Editing an Antibody Fv Against MTBMA_c00490

The target is the uncharacterized protein MTBMA_c00490 from Methanothermobacter marburgensis.

Target sequence (residues cited without a prefix): MEVFDMKSFLGDEVIVRQSSGYSCGPAALATVLRNLGVHCSEAELAELAGTDESGTTMYGLILAATSKGVSARGVRMEISDLRRNHIAFVRYGDTAHYTVVLSVDDRNITLADPAMGRIRIRRDIFSKIFTGNVLVVEREED

Starting Fv (heavy chain H: and light chain L:, each numbered sequentially): VH: QVQLVQSGAEVKKPGASVKVSCKASGYTFTRHLMHWVRQAPGQGLEWMGYIFPANGRTKYNEKFKGKATMTSDTSASTAYMELSSLRSDDTAVYYCARRGVTTMGLDYWGQGTTVTVSS VL: DIVMTQSPSTLSASVGDRVTITCKASQSISNSVAWYQQKPGKAPKLLISDASTLQSGVPSRFSGSGSGTEFTLTISSLQPDDFATYFCQQTQSLTITFGQGTKLEIK

Co-folded model of the target and the binder:
């Protein structure tokens, strides 16, 4: 499937792009936190999450998120359970990656991807790389 | 209630070291960064660095790299700052201060620890 | 480093006066500013976060405003308890910096 023109499709959402090959976790988290109205940068989240050249653990991302006043948890999900602002953990080849779900429909998933920006991918292609592990981040209802 | 209680005043000679403690209570110690701030007599506030108790990561103001060492003991909910090779211009009040998770500011402060360095 | 430049260094005022303290950032920091009050011999106390959000227990005569590079703390009607030193702080970065302080003195 060819890449659709993401600017004309997605509107005005801001995607925090990863600054290095191993900072996709902090970048994905920064995108979601911005959508929740929380001030943060990728660099700040990388420090809080313990990001290094081997990447970022989901536990590290949970610590970073909770230090910014939001709740965060790791959950296993099917593709049909994915919702806007879920952070999906994917793996292709030797590459592990975090990416932000914008929408899911019958045939496609739209992502705010730290490496590629806004992209649209077929569900059957995404299913081959999706690990089932999802980071869910929500504002505390306090 | 959130409370930060620091160790008592210290009088030291040049060349010595000192370790200031900051015991936290009333909140989840590992959720908040702990910052250290100094105030020399009659001067303003100067940020020294932080520790994140959840993962032990530290960040230092470049001025204090090699001078200050920040650690924490999560089982005791206590942060520490050690100053080495003390000089007379290290004489100051040293504060610990918690970073708020919603405010992003330093929402609770310890009472301060006066360190006096003199011969 | 984000430099915070505070003015004035000293401000003399009378009870009932409206006073304004200004803080300028060396780069845009959106609304990421906190303001503190410090009385002699005491730790600073957080008054305002996010440029304008008043902390619990802080009297409503205190207000903050600004965005980008220029921020103000205003006391609408000065009370005796308000004579203190005030600091701004950028909250944009975990490597925080403070303004040099403004001492508010009784005239």
């Amino acid at each position: 499937m060819e890449v659709f023109d993401m600017k004309s499709f997605l509107g005005d959402e801001v995607i925090v792009r990863q600054s290095s090959g191993y900072s996709c976790g902090p970048a994905a988290l920064a995108t979601v936190l911005r959508n929740l109205g929380v001030h943060c940068s990728e660099a700040e989240l990388a420090e809080l999450a313990g990001t290094d050249e081997s990447g970022t653990t989901m536990y590290g991302l949970i610590l970073a998120a909770t230090s910014k006043g939001v709740s965060a948890r790791g959950v296993r999900m099917e593709i049909s359970d994915l919702r806007r602002n879920h952070i999906a953990f994917v793996r292709y080849g030797d590459t592990a990656h975090y990416t932000v779900v914008l929408s899911v429909d019958d045939r496609n998933i739209t992502l705010a991807d730290p490496a590629m920006g806004r992209i649209r991918i077929r569900r059957d292609i995404f299913s081959k790389i999706f690990t089932g592990n999802v980071l869910v981040v929500e504002r505390e209802e306090d | 209630q959130v409370q930060l209680v620091q160790s008592g005043a210290e009088v030291k000679k040049p060349g010595a070291s000192v370790k200031v403690s900051c015991k936290a209570s009333g909140y989840t110690f590992t959720r908040h960064l702990m910052h250290w701030v100094r105030q020399a007599p009659g001067q303003g506030l100067e940020w020294m660095g932080y520790i994140f108790p959840a993962n032990g990561r530290t960040k230092y103001n470049e001025k204090f790299k090699g001078k200050a060492t920040m650690t924490s003991d999560t089982s005791a909910s206590t942060a520490y700052m050690e100053l080495s090779s003390l000089r007379s211009d290290d004489t100051a009040v040293y504060y610990c201060a918690r970073r708020g998770v919603t405010t992003m500011g330093l929402d609770y402060w310890g009472q301060g620890t006066t360190v006096t360095v003199s011969s | 480093d984000i430099v915070m430049t505070q003015s004035p260094s000293t401000l003399s005022a009378s009870v009932g006066d409206r006073v304004t303290i200004t803080c300028k950032a060396s780069q845009s920091i959106s609304n990421s500013v906190a303001w503190y009050q410090q009385k002699p011999g005491k730790a600073p106390k957080l008054l305002i976060s996010d440029a304008s959000t008043l902390q619990s227990g802080v009297p409503s005569r205190f207000s903050g405003s600004g965005s980008g590079t220029e921020f103000t703390l205003t006391i609408s009607s000065l009370q005796p308890d308000d004579f203190a030193t005030y600091f701004c702080q950028q909250t944009q970065s975990l490597t925080i910096t403070f303004g040099q302080g403004t001492k508010l003195e009784i005239k």

Binding was never measured; every structure and outcome here is a computed prediction.

1. L:Asn31Asp/L:Ser32Asp/L:Gln92Glu is predicted to bind more tightly than the starting Fv and becomes the running best. The starting Fv cannot be placed reliably on the target, whereas L:Asp32 now rests against His39 and hydrogen-bonds to it. A carboxylate suits histidine and may help anchor the light chain, although the other edits could contribute without steady contacts.

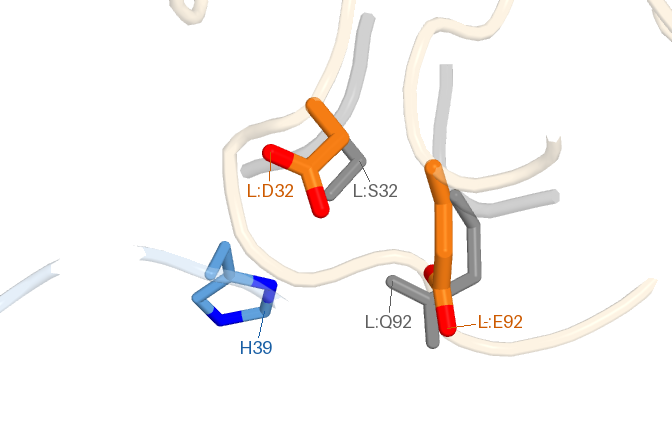
L:Ser32Asp/L:Gln92Glu with His39; old side chains are gray, new ones orange and target residues blue. These views use one predicted model apiece and draw its polar contacts as dashes; the text follows the consensus of the predictions, so the two can differ.

2. With H:Arg31His/H:Arg57Asn/H:Met104Gln, predicted affinity falls sharply, and the edits are dropped. In the running best, H:Arg31 forms a salt bridge with Glu140 and H:Arg57 with Glu47, while H:Met104 grazes Lys68. Removing both positive charges may explain why the placement becomes uncertain.

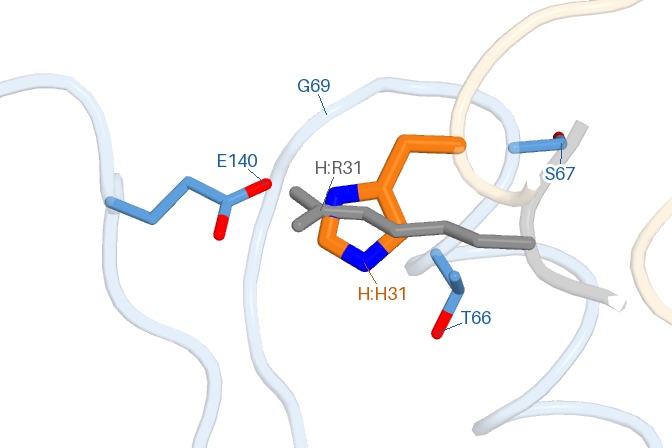
H:Arg31His with Thr66, Ser67, Gly69 and Glu140.

3. L:Ser30Gln/L:Glu92Gln/L:Leu94Glu sends computed binding far down and is discarded. Of the replaced residues, only L:Leu94 has steady contacts, lying against Glu44 and Leu48. Glutamate would trade hydrophobic packing for repulsion from Glu44, a plausible reason that no dependable complex emerges.

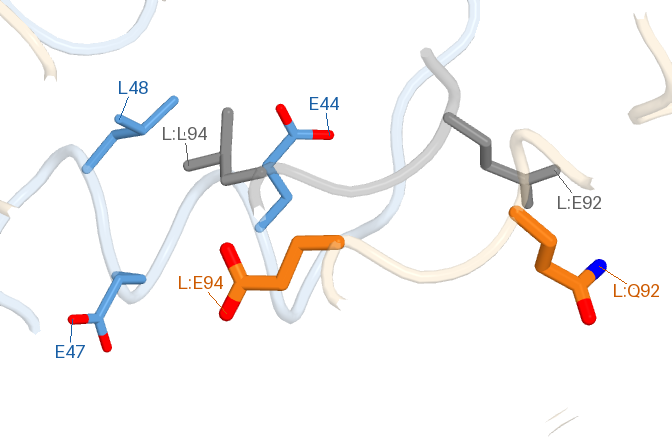
L:Glu92Gln/L:Leu94Glu with Glu44, Glu47 and Leu48.

4. The candidate H:Asn55Val/H:Lys59His/H:Arg99Ser/L:Leu94Asn is predicted to bind more weakly, so the running best stands. Its position is unresolved, but serine cannot reproduce the H:Arg99 salt bridge to Glu44, and asparagine is a polar substitute for L:Leu94 beside Leu48. Both probably matter more than the faint contacts of H:Asn55 and H:Lys59.

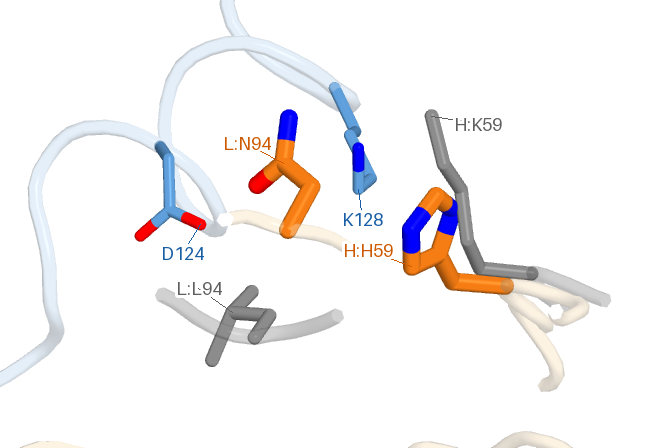
H:Lys59His/L:Leu94Asn with Asp124 and Lys128, the old binder overlaid on the new pose.

5. H:Arg99Pro/H:Met104Arg/L:Ser30Ile lowers predicted affinity greatly and is set aside. No trustworthy arrangement remains. Proline removes the charge paired with Glu44 and may distort CDR-H3, while H:Arg104 would bring positive charge near Lys68.

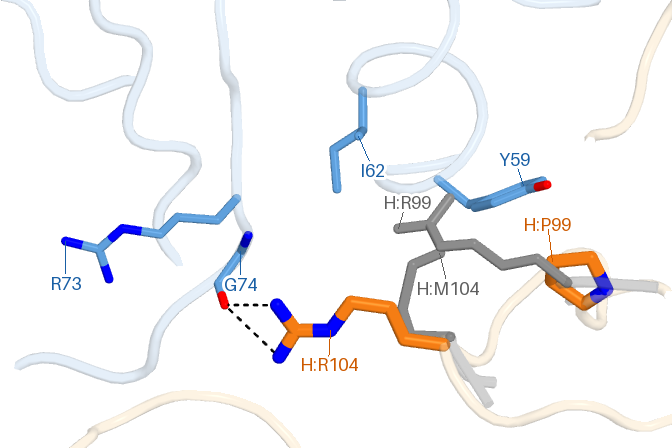
H:Arg99Pro/H:Met104Arg with Tyr59, Ile62, Arg73 and Gly74, the old binder overlaid on the new pose.

6. Computed binding goes up with L:Val33Leu, which joins the running best. Neither valine nor leucine touches the target consistently, so the contacts do not explain the gain. An indirect effect on the shape of CDR-L1 is possible.

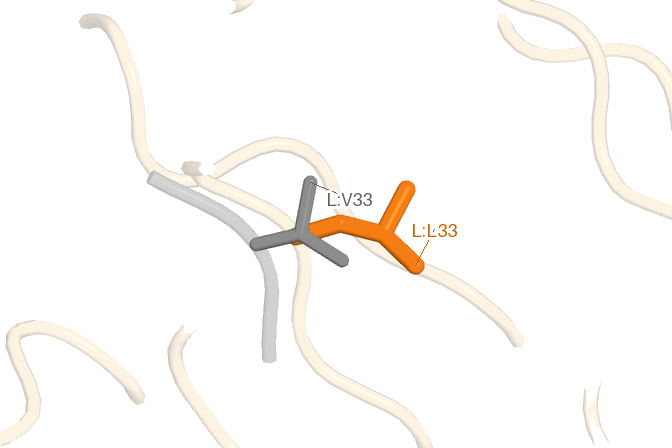
L:Val33Leu, with no target residue close enough to draw.

7. H:Phe52Ile/H:Ala54Phe/H:Arg57Lys/H:Val101Glu is predicted to bind far more weakly and is not kept. In the running best, H:Phe52 covers Leu48, Leu63 and Ser67, H:Ala54 meets Leu63, H:Arg57 hydrogen-bonds to the Glu47 backbone, and H:Val101 lies against Gly69. Reshaping this packing while adding a charge may spoil the fit, but the new geometry is too uncertain to tell.

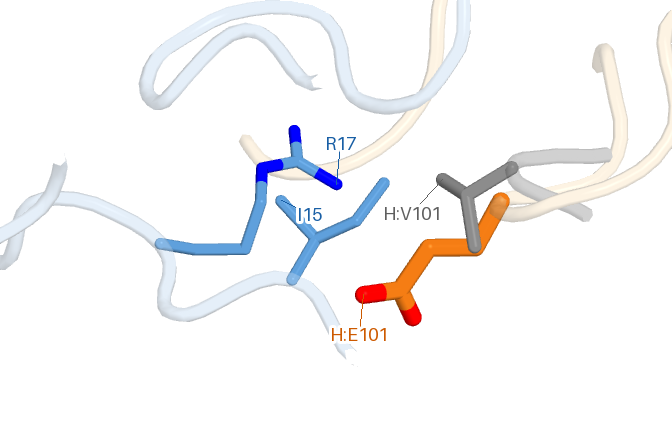
H:Val101Glu with Ile15 and Arg17, the old binder overlaid on the new pose.

8. For H:Ala54Leu/H:Val101Thr, predicted affinity falls steeply, leaving the running best unchanged. The edits add bulk beside Leu63 and a hydroxyl beside Gly69. They may fit poorly in this arrangement of the loops, though without a reliable complex neither can be singled out.

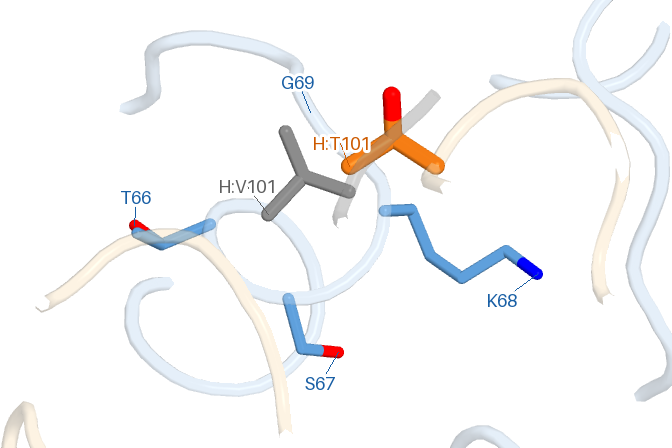
H:Val101Thr with Thr66, Ser67, Lys68 and Gly69.

9. H:Arg31Tyr/H:Arg99Glu brings a large drop in computed binding and is rejected. The arginines pair with Glu140 and Glu44, respectively, and hydrogen-bond to the backbones of Thr66 and Ser67. Removing one charge and reversing the other likely accounts for the loss of a defined orientation.

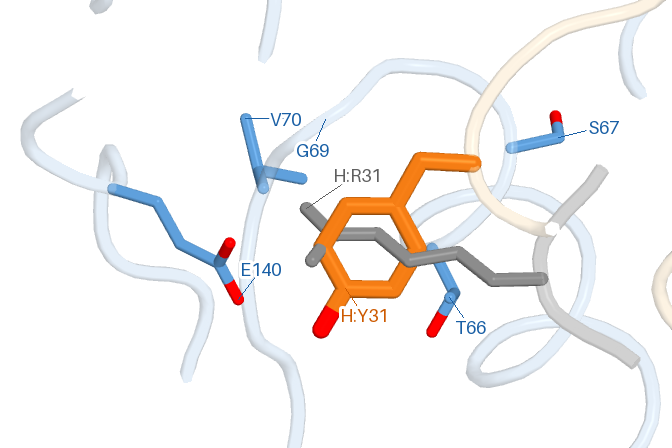
H:Arg31Tyr with Thr66, Ser67, Gly69, Val70 and Glu140.

10. Predicted affinity rises with H:Ala54Leu/H:Arg99Lys/H:Met104Ala/H:Asp107Ala, the new running best. The Fv shifts: H:Ala104 settles against His39, H:Arg31 and H:His32 engage Gly69, and H:Phe52 exchanges Leu48 for Thr66. Hydrogen bonds to Glu47, Thr66 and Ser67 are lost, H:Lys99 only brushes Glu44, H:Leu54 skims Leu63 and Thr66, and H:Ala107 has no steady contact. The gain may therefore reflect the overall repositioning.

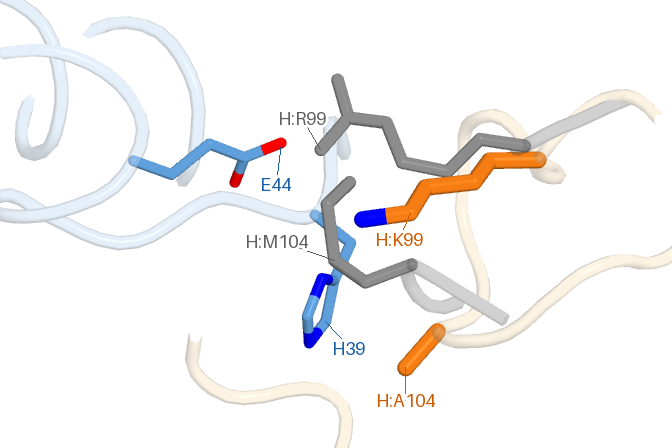
H:Arg99Lys/H:Met104Ala with His39 and Glu44, the old binder overlaid on the new pose.

11. H:Asn55Ile/L:Glu92Tyr is predicted to bind more tightly and is carried forward. L:Tyr92 keeps the backbone hydrogen bond to Ser41 and adds packing against Ser41 and Ala43. H:Ile55 closes onto Leu63, as does H:Phe52. This extra packing appears to outweigh the His39 contacts lost by H:Val101 and H:Ala104.

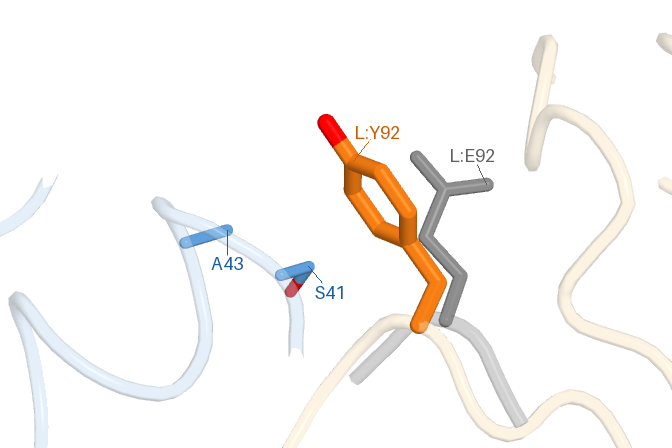
L:Glu92Tyr with Ser41 and Ala43.

12. With H:Ile55Asn/H:Val101Thr/H:Thr103Asn, computed binding goes up slightly, giving a new running best. H:Thr101 replaces glancing contacts with a hydrogen bond to Asp142, and H:Asn103 grazes His39. H:Thr102 and H:Arg31 gain hydrogen bonds to the His39 and Val70 backbones, perhaps just offsetting the packing lost at Leu63. Both edits of candidate 8 are now present, suggesting that their effect depends on their surroundings.

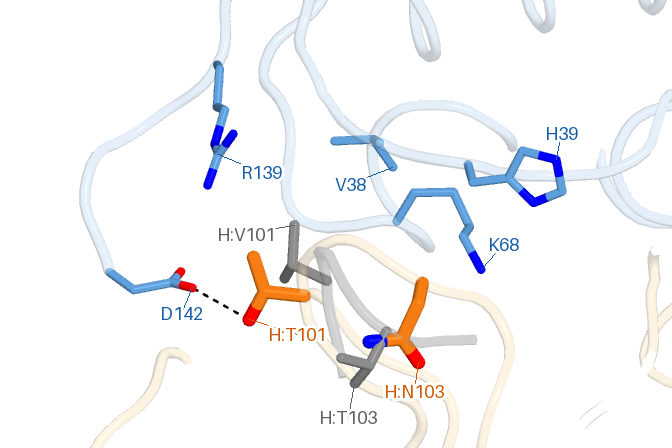
H:Val101Thr/H:Thr103Asn with Val38, His39, Lys68, Arg139 and Asp142.

13. H:Phe52Leu/H:Lys99Tyr/H:Thr102Asp/L:Asp31Thr reduces predicted affinity and is dropped. Tyrosine forfeits the salt bridge that H:Lys99 now makes with Glu44, H:Leu52 no longer reaches Thr66, and H:Asp102 keeps its backbone bond to His39 but leaves Gly37. H:Arg31 also loses its bonds to Val70 and Glu140. New hydrogen bonds from H:Thr28 and H:His32 to Glu140 apparently do not compensate.

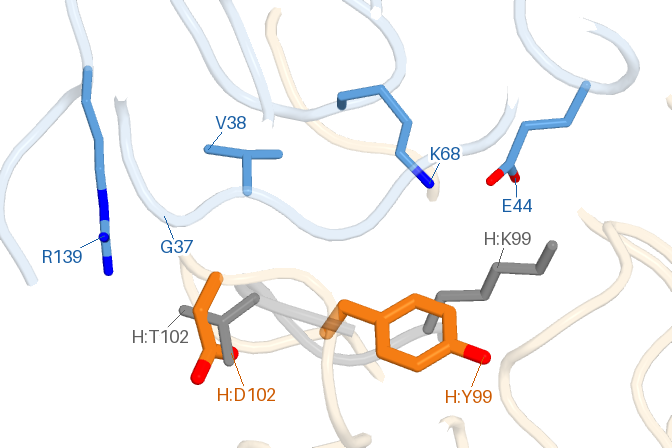
H:Lys99Tyr/H:Thr102Asp with Gly37, Val38, Glu44, Lys68 and Arg139.

14. The candidate H:Arg31Asn/H:Leu54Tyr/H:Ala104Arg is predicted to bind much more weakly, and the running best stays. H:Arg31 engages Thr66, Gly69, Val70 and Glu140, which a short, neutral asparagine is unlikely to match. The two larger residues may also crowd the interface, though the candidate's placement is too doubtful to show this.

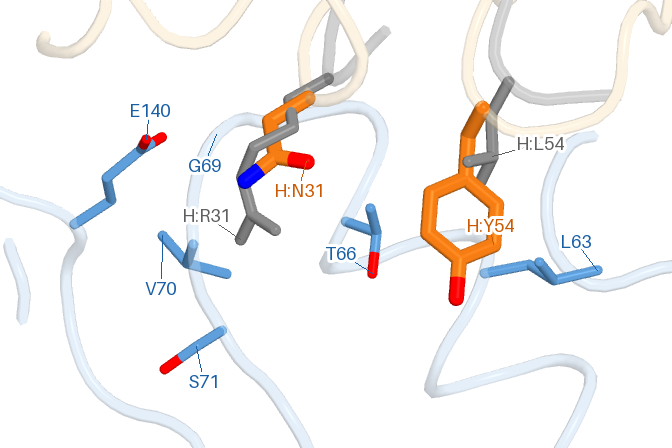
H:Arg31Asn/H:Leu54Tyr with Leu63, Thr66, Gly69, Val70, Ser71 and Glu140.

15. Computed binding goes down with H:Lys99Arg/H:Thr101Val/H:Ala104Gly, which is not retained. Arginine preserves the Glu44 salt bridge, and H:Val101 meets Val38 and the His39 backbone. The cost may lie in losing the Asp142 hydrogen bond, the H:Thr102 bond to His39, and packing by H:Arg31 and L:Asp50.

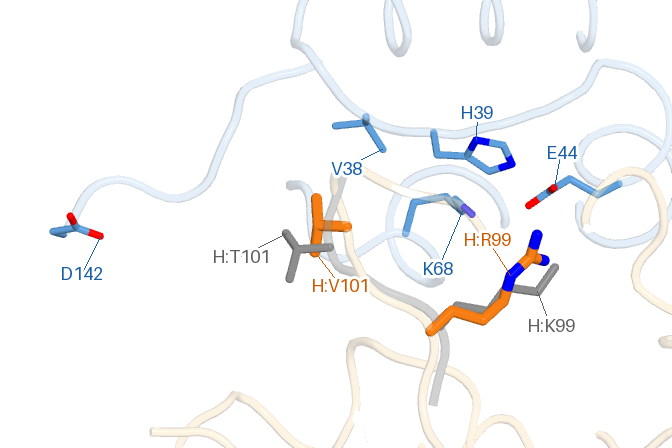
H:Lys99Arg/H:Thr101Val with Val38, His39, Glu44, Lys68 and Asp142.

16. H:Thr101His/H:Thr102His/L:Asp32Thr makes predicted affinity fall sharply and is discarded. The original threonines engage Asp142, Gly37 and His39, while L:Asp32 brushes His39 and Ser41. Adjacent histidine rings may be too bulky here, but no reliable complex is available to confirm it.

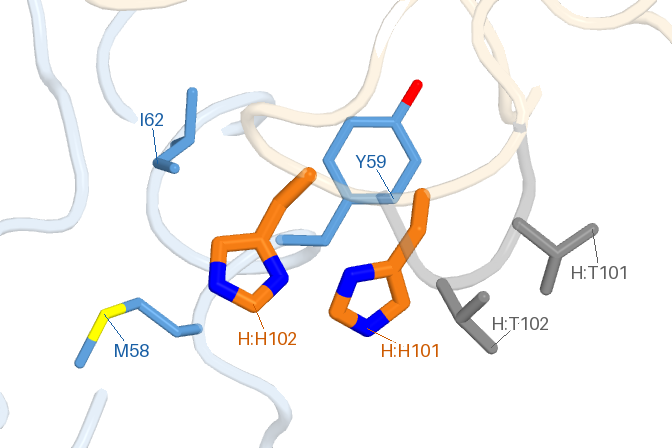
H:Thr101His/H:Thr102His with Met58, Tyr59 and Ile62, the old binder overlaid on the new pose.

The best design overall is candidate 12, which builds on candidates 1, 6, 10 and 11. It is predicted to bind far more tightly than the starting Fv, and its interface is modelled with moderate confidence.

Final sequence: VH: QVQLVQSGAEVKKPGASVKVSCKASGYTFTRHLMHWVRQAPGQGLEWMGYIFPLNGRTKYNEKFKGKATMTSDTSASTAYMELSSLRSDDTAVYYCARKGTTNAGLAYWGQGTTVTVSS VL: DIVMTQSPSTLSASVGDRVTITCKASQSISDDLAWYQQKPGKAPKLLISDASTLQSGVPSRFSGSGSGTEFTLTISSLQPDDFATYFCQQTYSLTITFGQGTKLEIK

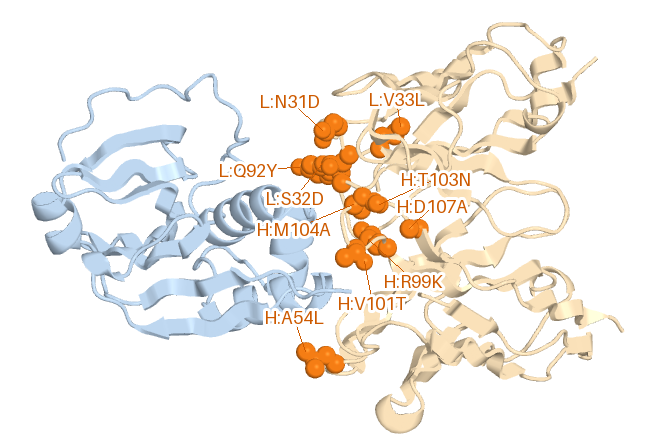
The final complex, with the target pale blue, the binder pale orange and side chains that differ from the start as orange spheres.

The predictions favor positive side chains facing the target's glutamates: H:Arg31 at Glu140, H:Lys59 at Glu47, and lysine or arginine at H:99 for Glu44. They also favor nonpolar cover for the helices, with H:Leu33 and L:Leu94 at Leu48, H:Phe52 at Thr66 and Ser67, and aromatic L:Tyr92 at Ala43. The target's loops suit compact hydrogen-bonding residues: H:Thr101 for Asp142, and L:Asp50 and the H:Thr102 backbone for His39. Leucine is preferred at L:33 despite lacking steady contact.

The predictions disfavor removing the charge at H:31 or H:99, making L:94 polar, replacing the ring at H:52, and placing bulky or charged residues at H:101 and H:102 or arginine at H:104. Each of these cautions is inferred from edits made in combination.